Fitting a helical minibinder to an arginine-rich surface

Arginine is a complicated partner: its tip is positively charged and well hydrated, while its stem is hydrocarbon. The site on this target, an HTH gntR-type domain-containing protein, presented several arginines on helices and loops, mixed with small nonpolar residues and threonines. A 91-residue minibinder had to accommodate them all.

Target sequence: MSLAVRIDLDSPTPHYEQLRAQLAALVTAGDLADGQRLPTVRALANDLGIAPGTVARTYRDLEAAGLVTTRRRVGTLVTAPAATLSRAAVTDAAARFVRLARDHALTDTEIRDVVAAALLVDRRPGGEQPGDDRSGDDRSATVSAG

Starting binder: SKEEWELRENDVYMAYAVFLGFGEAFKEPADILMEAHEKAVEKGAPDSSGKPYKILAKLIDEIYDAIFNGELSAKKMKKIAKKYAKEIENL

Here is the predicted structure of the unmutated complex.
């Protein structure tokens, strides 16, 4: 794998810091995808003409910053920022909700009705104030018919 | 296979970086680890079926097991690294 990274061997900035900053930028910009495997330490060191220890230190620092995860026998994988994963969180929350509703014996039609009611209560941000300013109301609708 | 060797080699480099991150006391264990790695490469890379690979794999597994169990000391890491460095040298 070839990365868009360049090391200035004449810079007073340490090579590991140059590499760390560039890789961090690629991860946070989304140019490196969540779960994408980075090159092995030796492969990247050879590509850049720097010591393997420099690359290894860089990967460790990226992992301490939460931008990559190193797993033995797998390598170093990109960890996308939480904002990039926000759609996955919505999907997971929906799955938990459906499980809860089914544990309480709601039918599929009732589940859809609960969601529809929740949408009515929780209006768009900036519209009428449904949140904490409502007169005794809350965001969770208790369906009176149910 | 060559891929298996390369991934195990990567584990060695990452362990090295971990040791250096713990401070000056871990420099000697880190250096011993890298020397053992270099000798294993000379005697067996990229052959994951040979003794050099197997010894290196055990070295890395023992280091990470010690770290996972909270048994991280420079003295212990040095002992582990020296043990396997000697095994590789004697091949």
């Amino acid at each position: 794998m070839s990365l868009a990274v360049r090391i200035d061997l004449d810079s007073p900035t340490p090579h590991y810091e140059q590499l760390r900053a560039q890789l961090a930028a690629l991860v946070t910009a989304g140019d490196l995808a969540d779960g994408q495997r980075l090159p092995t330490v030796r492969a990247l060191a050879n590509d850049l003409g720097i010591a393997p220890g420099t690359v290894a230190r860089t990967y460790r620092d990226l992992e301490a910053a939460g931008l990559v995860t190193t797993r033995r026998r797998v390598g170093t994988l990109v960890t996308a920022p939480a904002a990039t994963l926000s759609r996955a969180a919505v999907t997971d929350a929906a799955a938990r909700f459906v499980r809860l509703a089914r544990d309480h014996a709601l039918t599929d039609t009732e589940i859809r009705d609960v969601v529809a009611a929740a949408l009515l209560v929780d209006r768009r941000p900036g519209g009428e104030q449904p949140g904490d300013d409502r007169s005794g109301d809350d965001r969770s609708a208790t369906v009176s018919a149910g | 296979s060559k891929e298996e060797w390369e991934l195990r080699e990567n584990d060695v480099y990452m362990a090295y970086a971990v040791f250096l991150g713990f401070g000056e006391a871990f420099k000697e264990p880190a250096d011993i680890l890298m020397e053992a790695h270099e000798k294993a490469v000379e005697k067996g890379a990229p052959d994951s079926s040979g003794k050099p690979y197997k010894i290196l794999a055990k070295l890395i597994d023992e280091i990470y097991d010690a770290i996972f169990n909270g048994e991280l000391s420079a003295k212990k890491m040095k002992k582990i690294a020296k043990k396997y460095a000697k095994e590789i040298e004697n091949l």

All structures and binding outcomes here were computed, and none was measured in an assay. Each mutant was built from and compared with the parent sequence, meaning the best design up to that point. Swaps always refer to binder residues.

L20D/Y64L was predicted to leave the binder about as potent as the parent sequence. Binder Leu20 had only grazed target Arg60, whereas aspartate formed salt bridges with target Arg57 and Arg60. Leucine at 64 rested against target Arg72, as tyrosine had. The added charge pairs brought no net gain, and neither swap was kept.

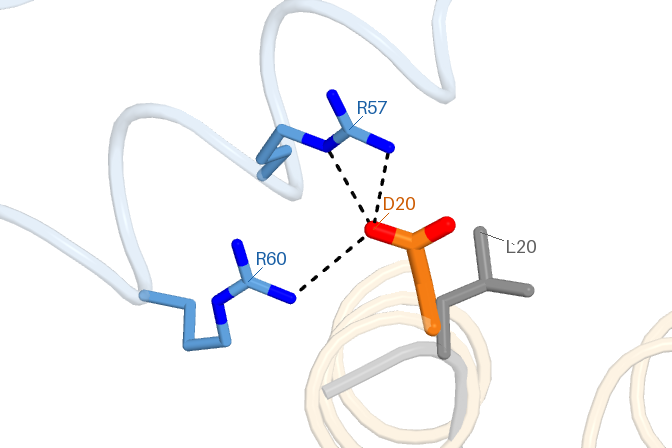
L20D beside target Arg57 and Arg60, with the old side chain gray, the new one orange and target residues blue. These views use one predicted model apiece and draw its polar contacts as dashes; the discussion ignores those that don't recur across predictions.

Next came E9K/D11H/D65E, whose modelled binding was far weaker. In the parent sequence, Glu9 had paired with target Arg42, Asp11 had hydrogen-bonded to the backbone of target Arg73, and Asp65 had brushed target Arg72. The mutant could not be placed reliably, but removing acids beside arginines was a plausible cause.

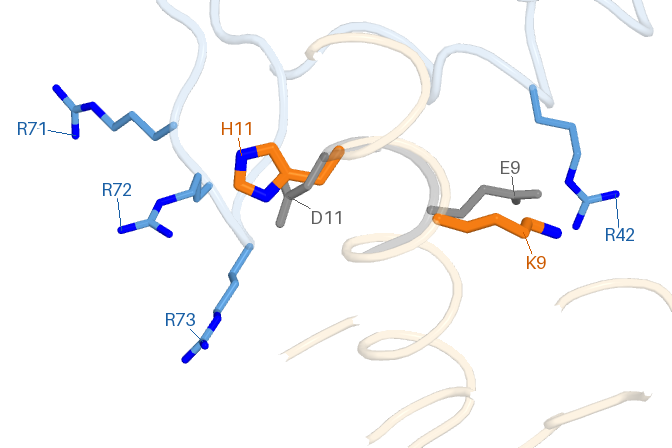
D11H and E9K overlaid on the parent's pose, near target Arg42, Arg72 and Arg73.

For Y13M/A17E, the computed verdict was neutral. Methionine kept the tyrosine's contacts with target Val41 and Pro52 but not Arg42, while glutamate at 17 extended the packing to target Arg57. The parent sequence stayed.

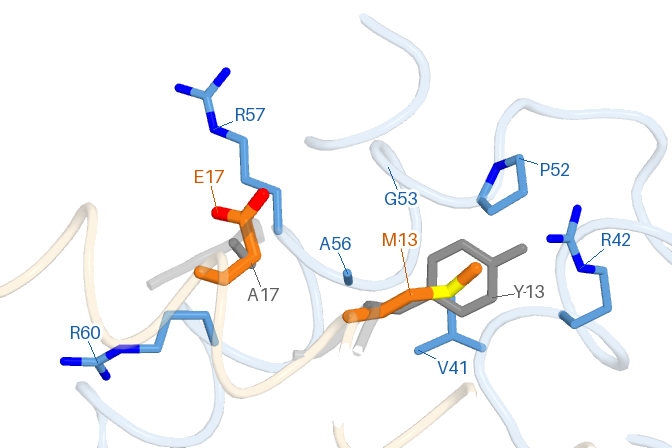
Y13M and A17E among target Val41, Arg42, Pro52, Ala56, Arg57 and Arg60.

R8L/A17V sent predicted binding sharply upward. Binder Arg8, on the first helix, had held a positive charge close to target Arg73. Leucine kept the packing without that repulsion, and binder Asp11 gained a salt bridge to the same arginine. Valine at 17 lay against target Ala56 and Arg60, as alanine had. Charge relief seemed the likeliest explanation, though neither swap was tested alone. Both were carried forward.

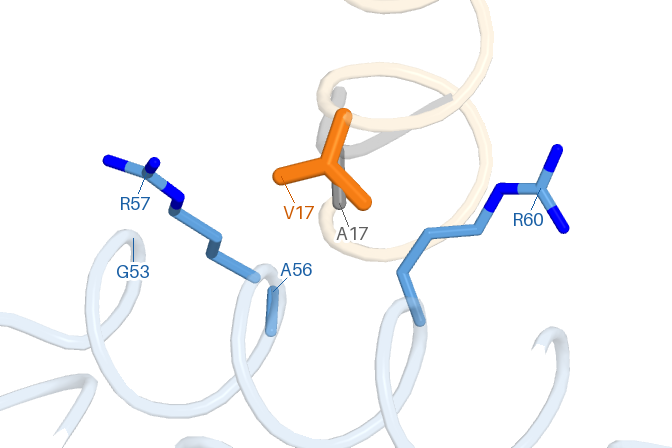
A17V facing target Gly53, Ala56, Arg57 and Arg60.

With Y13L/Y64W, binding was expected to fall. Binder Tyr13 had covered target Val41 and Pro52 and hydrogen-bonded to Arg42, while leucine reached only Val41. Tryptophan at 64 still met target Arg72, so the reduced coverage at 13 may have been responsible.

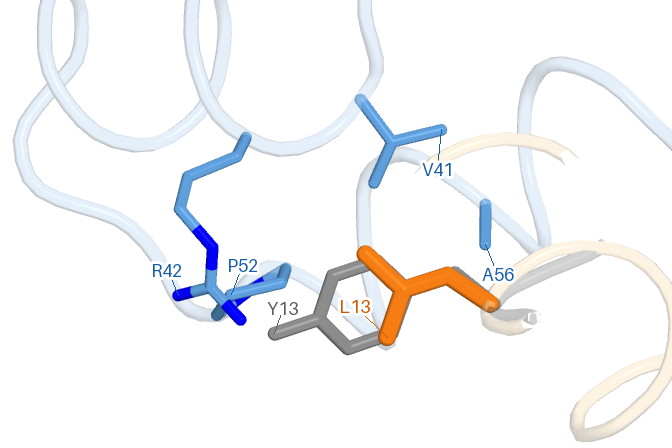
Y13L with target Val41, Arg42, Pro52 and Ala56.

E3Q/D61L was predicted to make the binder far less potent. Binder Glu3 lost its salt bridge to target Arg37, and leucine at 61, on the third helix, gave up the aspartate's bridges to target Arg72 and Arg73. Binder Asp11 and Asp65 lost their bridges too, suggesting that the acids around this loop worked together.

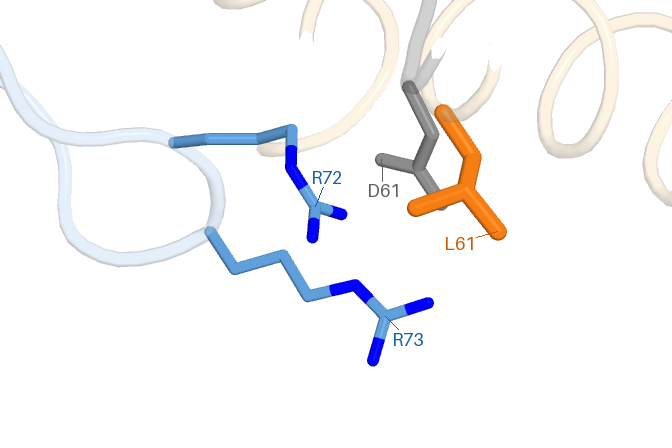
D61L next to target Arg72 and Arg73.

The Y13D/Y64F mutant showed much weaker computed binding, with no trustworthy bound structure. Phenylalanine removed only a hydroxyl from the ring beside target Arg72. Aspartate put a short, charged group where a ring had covered target Val41 and Pro52, probably the more costly change.

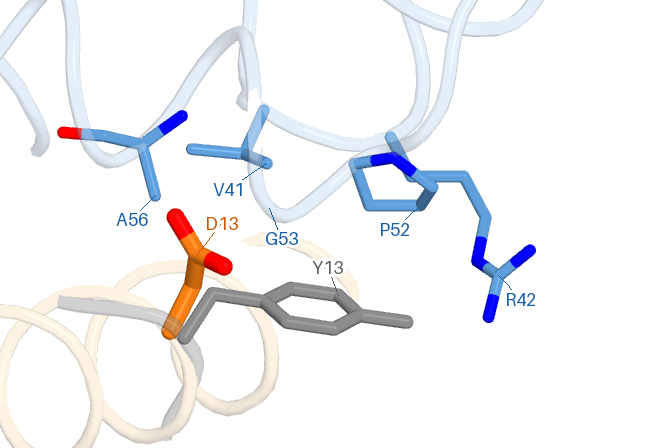
Y13D overlaid on the parent's pose, near target Val41, Arg42 and Pro52.

D11Q/V18E was modelled as strongly destabilizing for binding. Glutamine at 11 still touched target Arg72 but lost the salt bridge to Arg73 and the hydrogen bond to its backbone. Glutamate at 18 scarcely reached target Arg60, where valine had packed. New contacts from binder Glu6 to target Thr40 and Arg42 did not compensate.

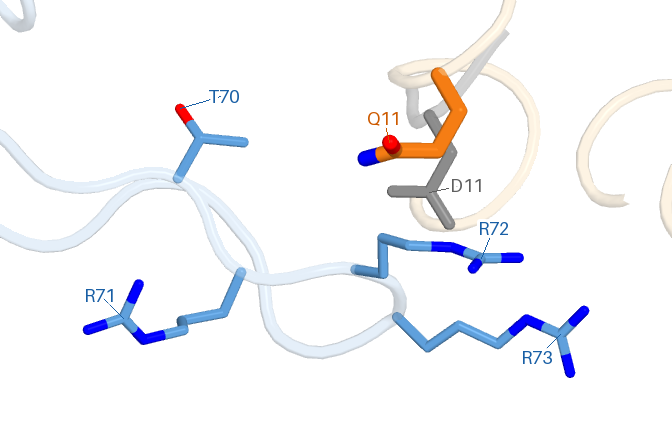
D11Q alongside target Thr70, Arg71, Arg72 and Arg73.

For L7Y/N10Q/D11Y, the predicted direction was steeply downward, and no dependable complex emerged. Binder Leu7 had leaned on target Arg73, while Asn10 and Asp11 had bonded to the target backbone at Val41 and Arg73. Such bonds demand precise spacing, which larger side chains may have upset.

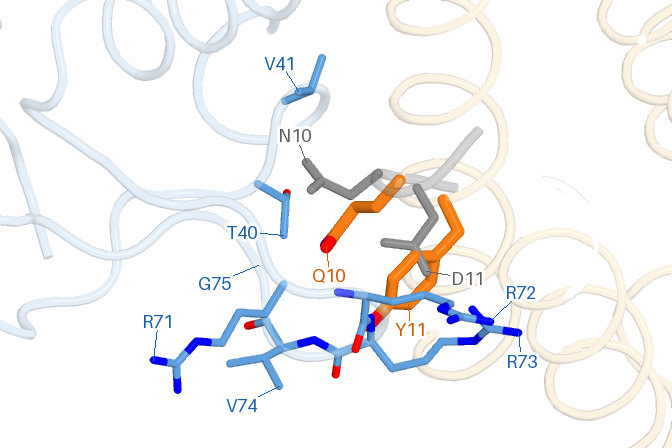
N10Q and D11Y overlaid on the parent's pose, near target Thr40, Val41, Arg72 and Arg73.

With L7R/L8I, the model expected binding to drop a long way and could not settle on a placement. Both leucines had rested on target Arg73. Arginine at 7 plausibly brought back like-charge repulsion, though isoleucine's different branching could also have mattered.

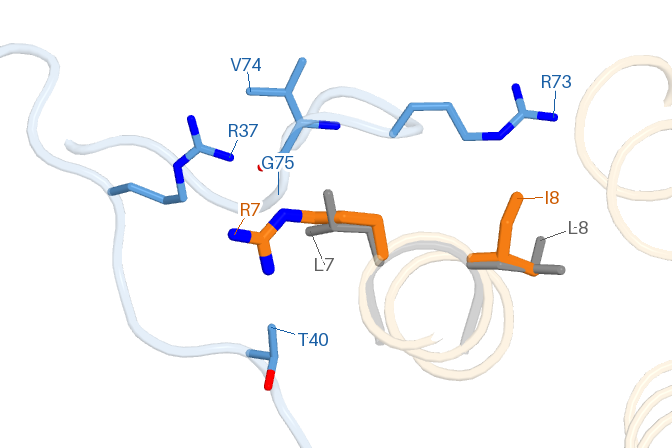
L7R and L8I near target Arg37, Thr40 and Arg73.

N10Q/A57D left the binder far less potent in the prediction. Glutamine kept the bond to the backbone of target Val41 and reached Thr76, but no longer lay against Thr40. Binder Asp57 formed a salt bridge with target Arg73, which alanine had hardly contacted, while binder Asp11 and Asp65 lost their bridges. The new contacts apparently came at the expense of better ones.

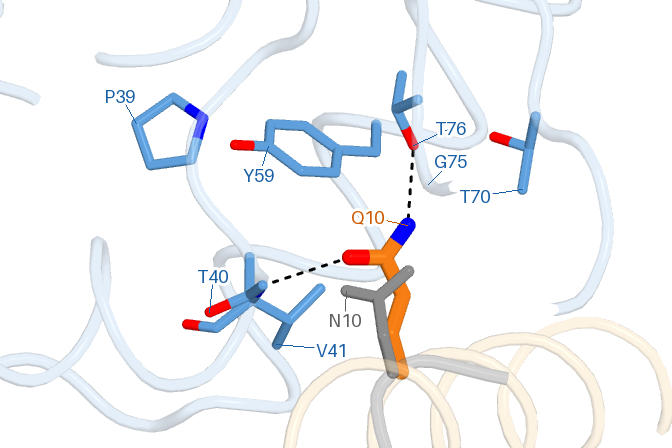
N10Q among target Thr40, Val41, Tyr59 and Thr76.

Then came L8Y/N10V/Y64E, with far weaker modelled binding and an uncertain bound position. Valine could not supply the asparagine's side-chain hydrogen bond to target Val41. The other swaps replaced side chains lying against target Arg73 and Arg72, so the blame could not be assigned.

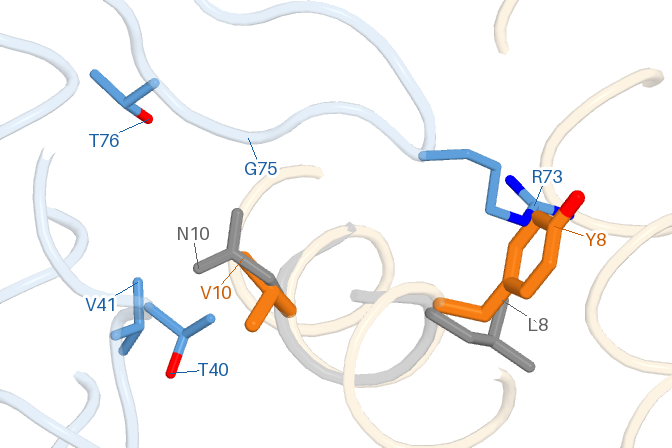
N10V and L8Y overlaid on the parent's pose, near target Thr40, Val41 and Arg73.

The computed verdict on D11I/D61T was heavily destabilizing. No reliable structure was available to inspect, but the swaps removed acids that had held target Arg72 and Arg73, presumably leaving that loop short of partners.

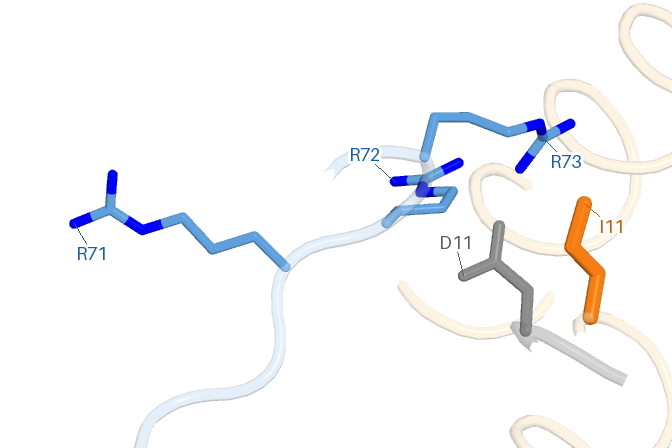
D11I overlaid on the parent's pose, beside target Arg71, Arg72 and Arg73.

V18K/I60T moved predicted binding upward, and both swaps joined the parent sequence. Binder position 18 traded packing against target Arg60 for a light touch on Glu63, and binder position 60 traded packing against target Arg72 for a light touch on Arg73. Lysine may have suited the nearby acid, and binder Glu6 gained a hydrogen bond to target Thr40, but the contacts did not clearly explain the gain.

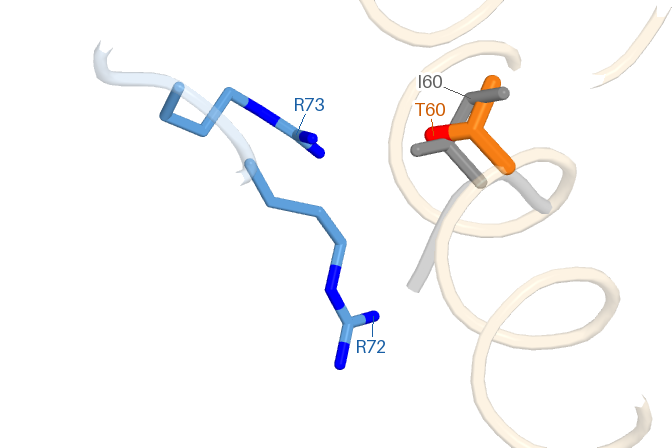
I60T close to target Arg72 and Arg73.

For V17G/A36I/Y64F, binding was expected to decline. Binder Val17 had nestled against target Ala56, Arg57 and Arg60, and glycine kept little of that contact. Position 36 made no lasting contact with the target, and phenylalanine at 64 still met target Arg72. Glycine's missing side chain and poor helix propensity were the likely culprits.

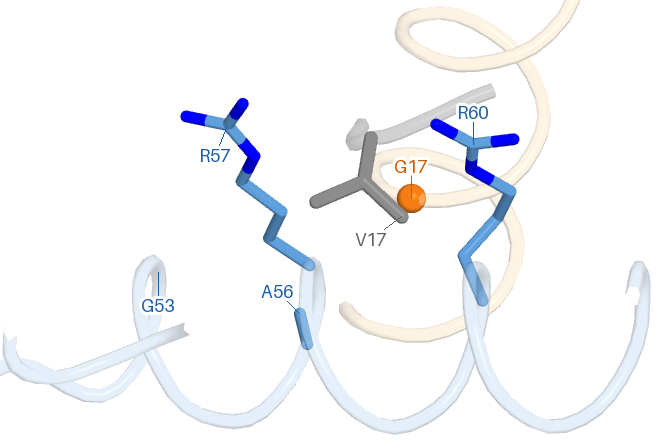
V17G opposite target Gly53, Ala56, Arg57 and Arg60.

V17A/Y64L/F68E was predicted to make the binder more potent, and all three swaps were kept. Alanine retained contact with target Ala56 and Arg60, and leucine with target Arg72. Binder Phe68 had lacked a consistent partner, whereas glutamate formed a salt bridge with target Arg72. That bridge was a reasonable explanation, although no mutant isolated it.

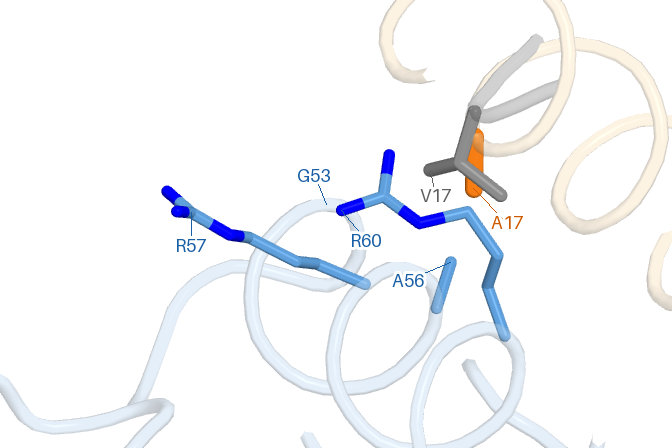
V17A against target Gly53, Ala56, Arg57 and Arg60.

This mutant ranked best overall, with a confidently modelled interface and far better predicted binding than the start. With position 17 back at alanine, its net changes were R8L/V18K/I60T/Y64L/F68E.

Final binder: SKEEWELLENDVYMAYAKFLGFGEAFKEPADILMEAHEKAVEKGAPDSSGKPYKILAKLTDEILDAIENGELSAKKMKKIAKKYAKEIENL

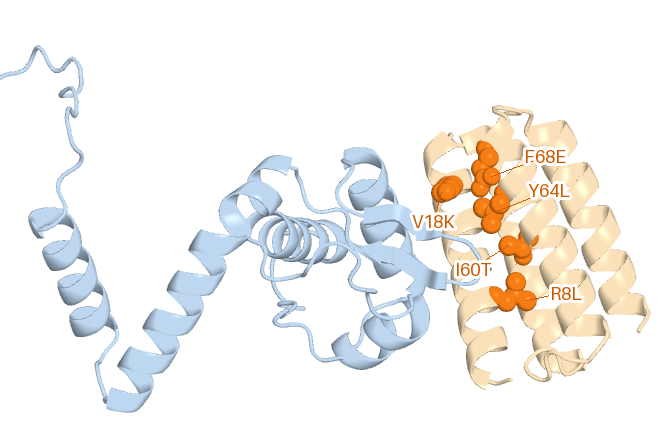
The final complex, with the target pale blue, the binder pale orange and side chains that differ from the start as orange spheres.

The predictions favored a binder that served both the charged tips and the stems of target Arg72 and Arg73: acids at binder positions 11, 61, 65 and 68, and nonpolar side chains such as leucine at 7, 8 and 64. Along the binder's first helix, they favored asparagine at 10 to bond with the backbone of target Val41, tyrosine or methionine at 13 to span target Val41 and Pro52, and more than glycine at 17, where alanine sufficed. Binder Met14, never varied, lay among target Ala56, Tyr59, Arg60 and Thr70, while binder Glu9 and Lys18 paired with target Arg42 and Glu63.

The features to avoid, each judged from combined swaps, were positive charge at binder positions 7 to 9, replacement of Asn10, Asp11 or Asp61, and a short side chain at 13. Extra acids did not automatically improve predicted binding, and the best design added one while keeping the existing salt bridges to the target's arginine loop.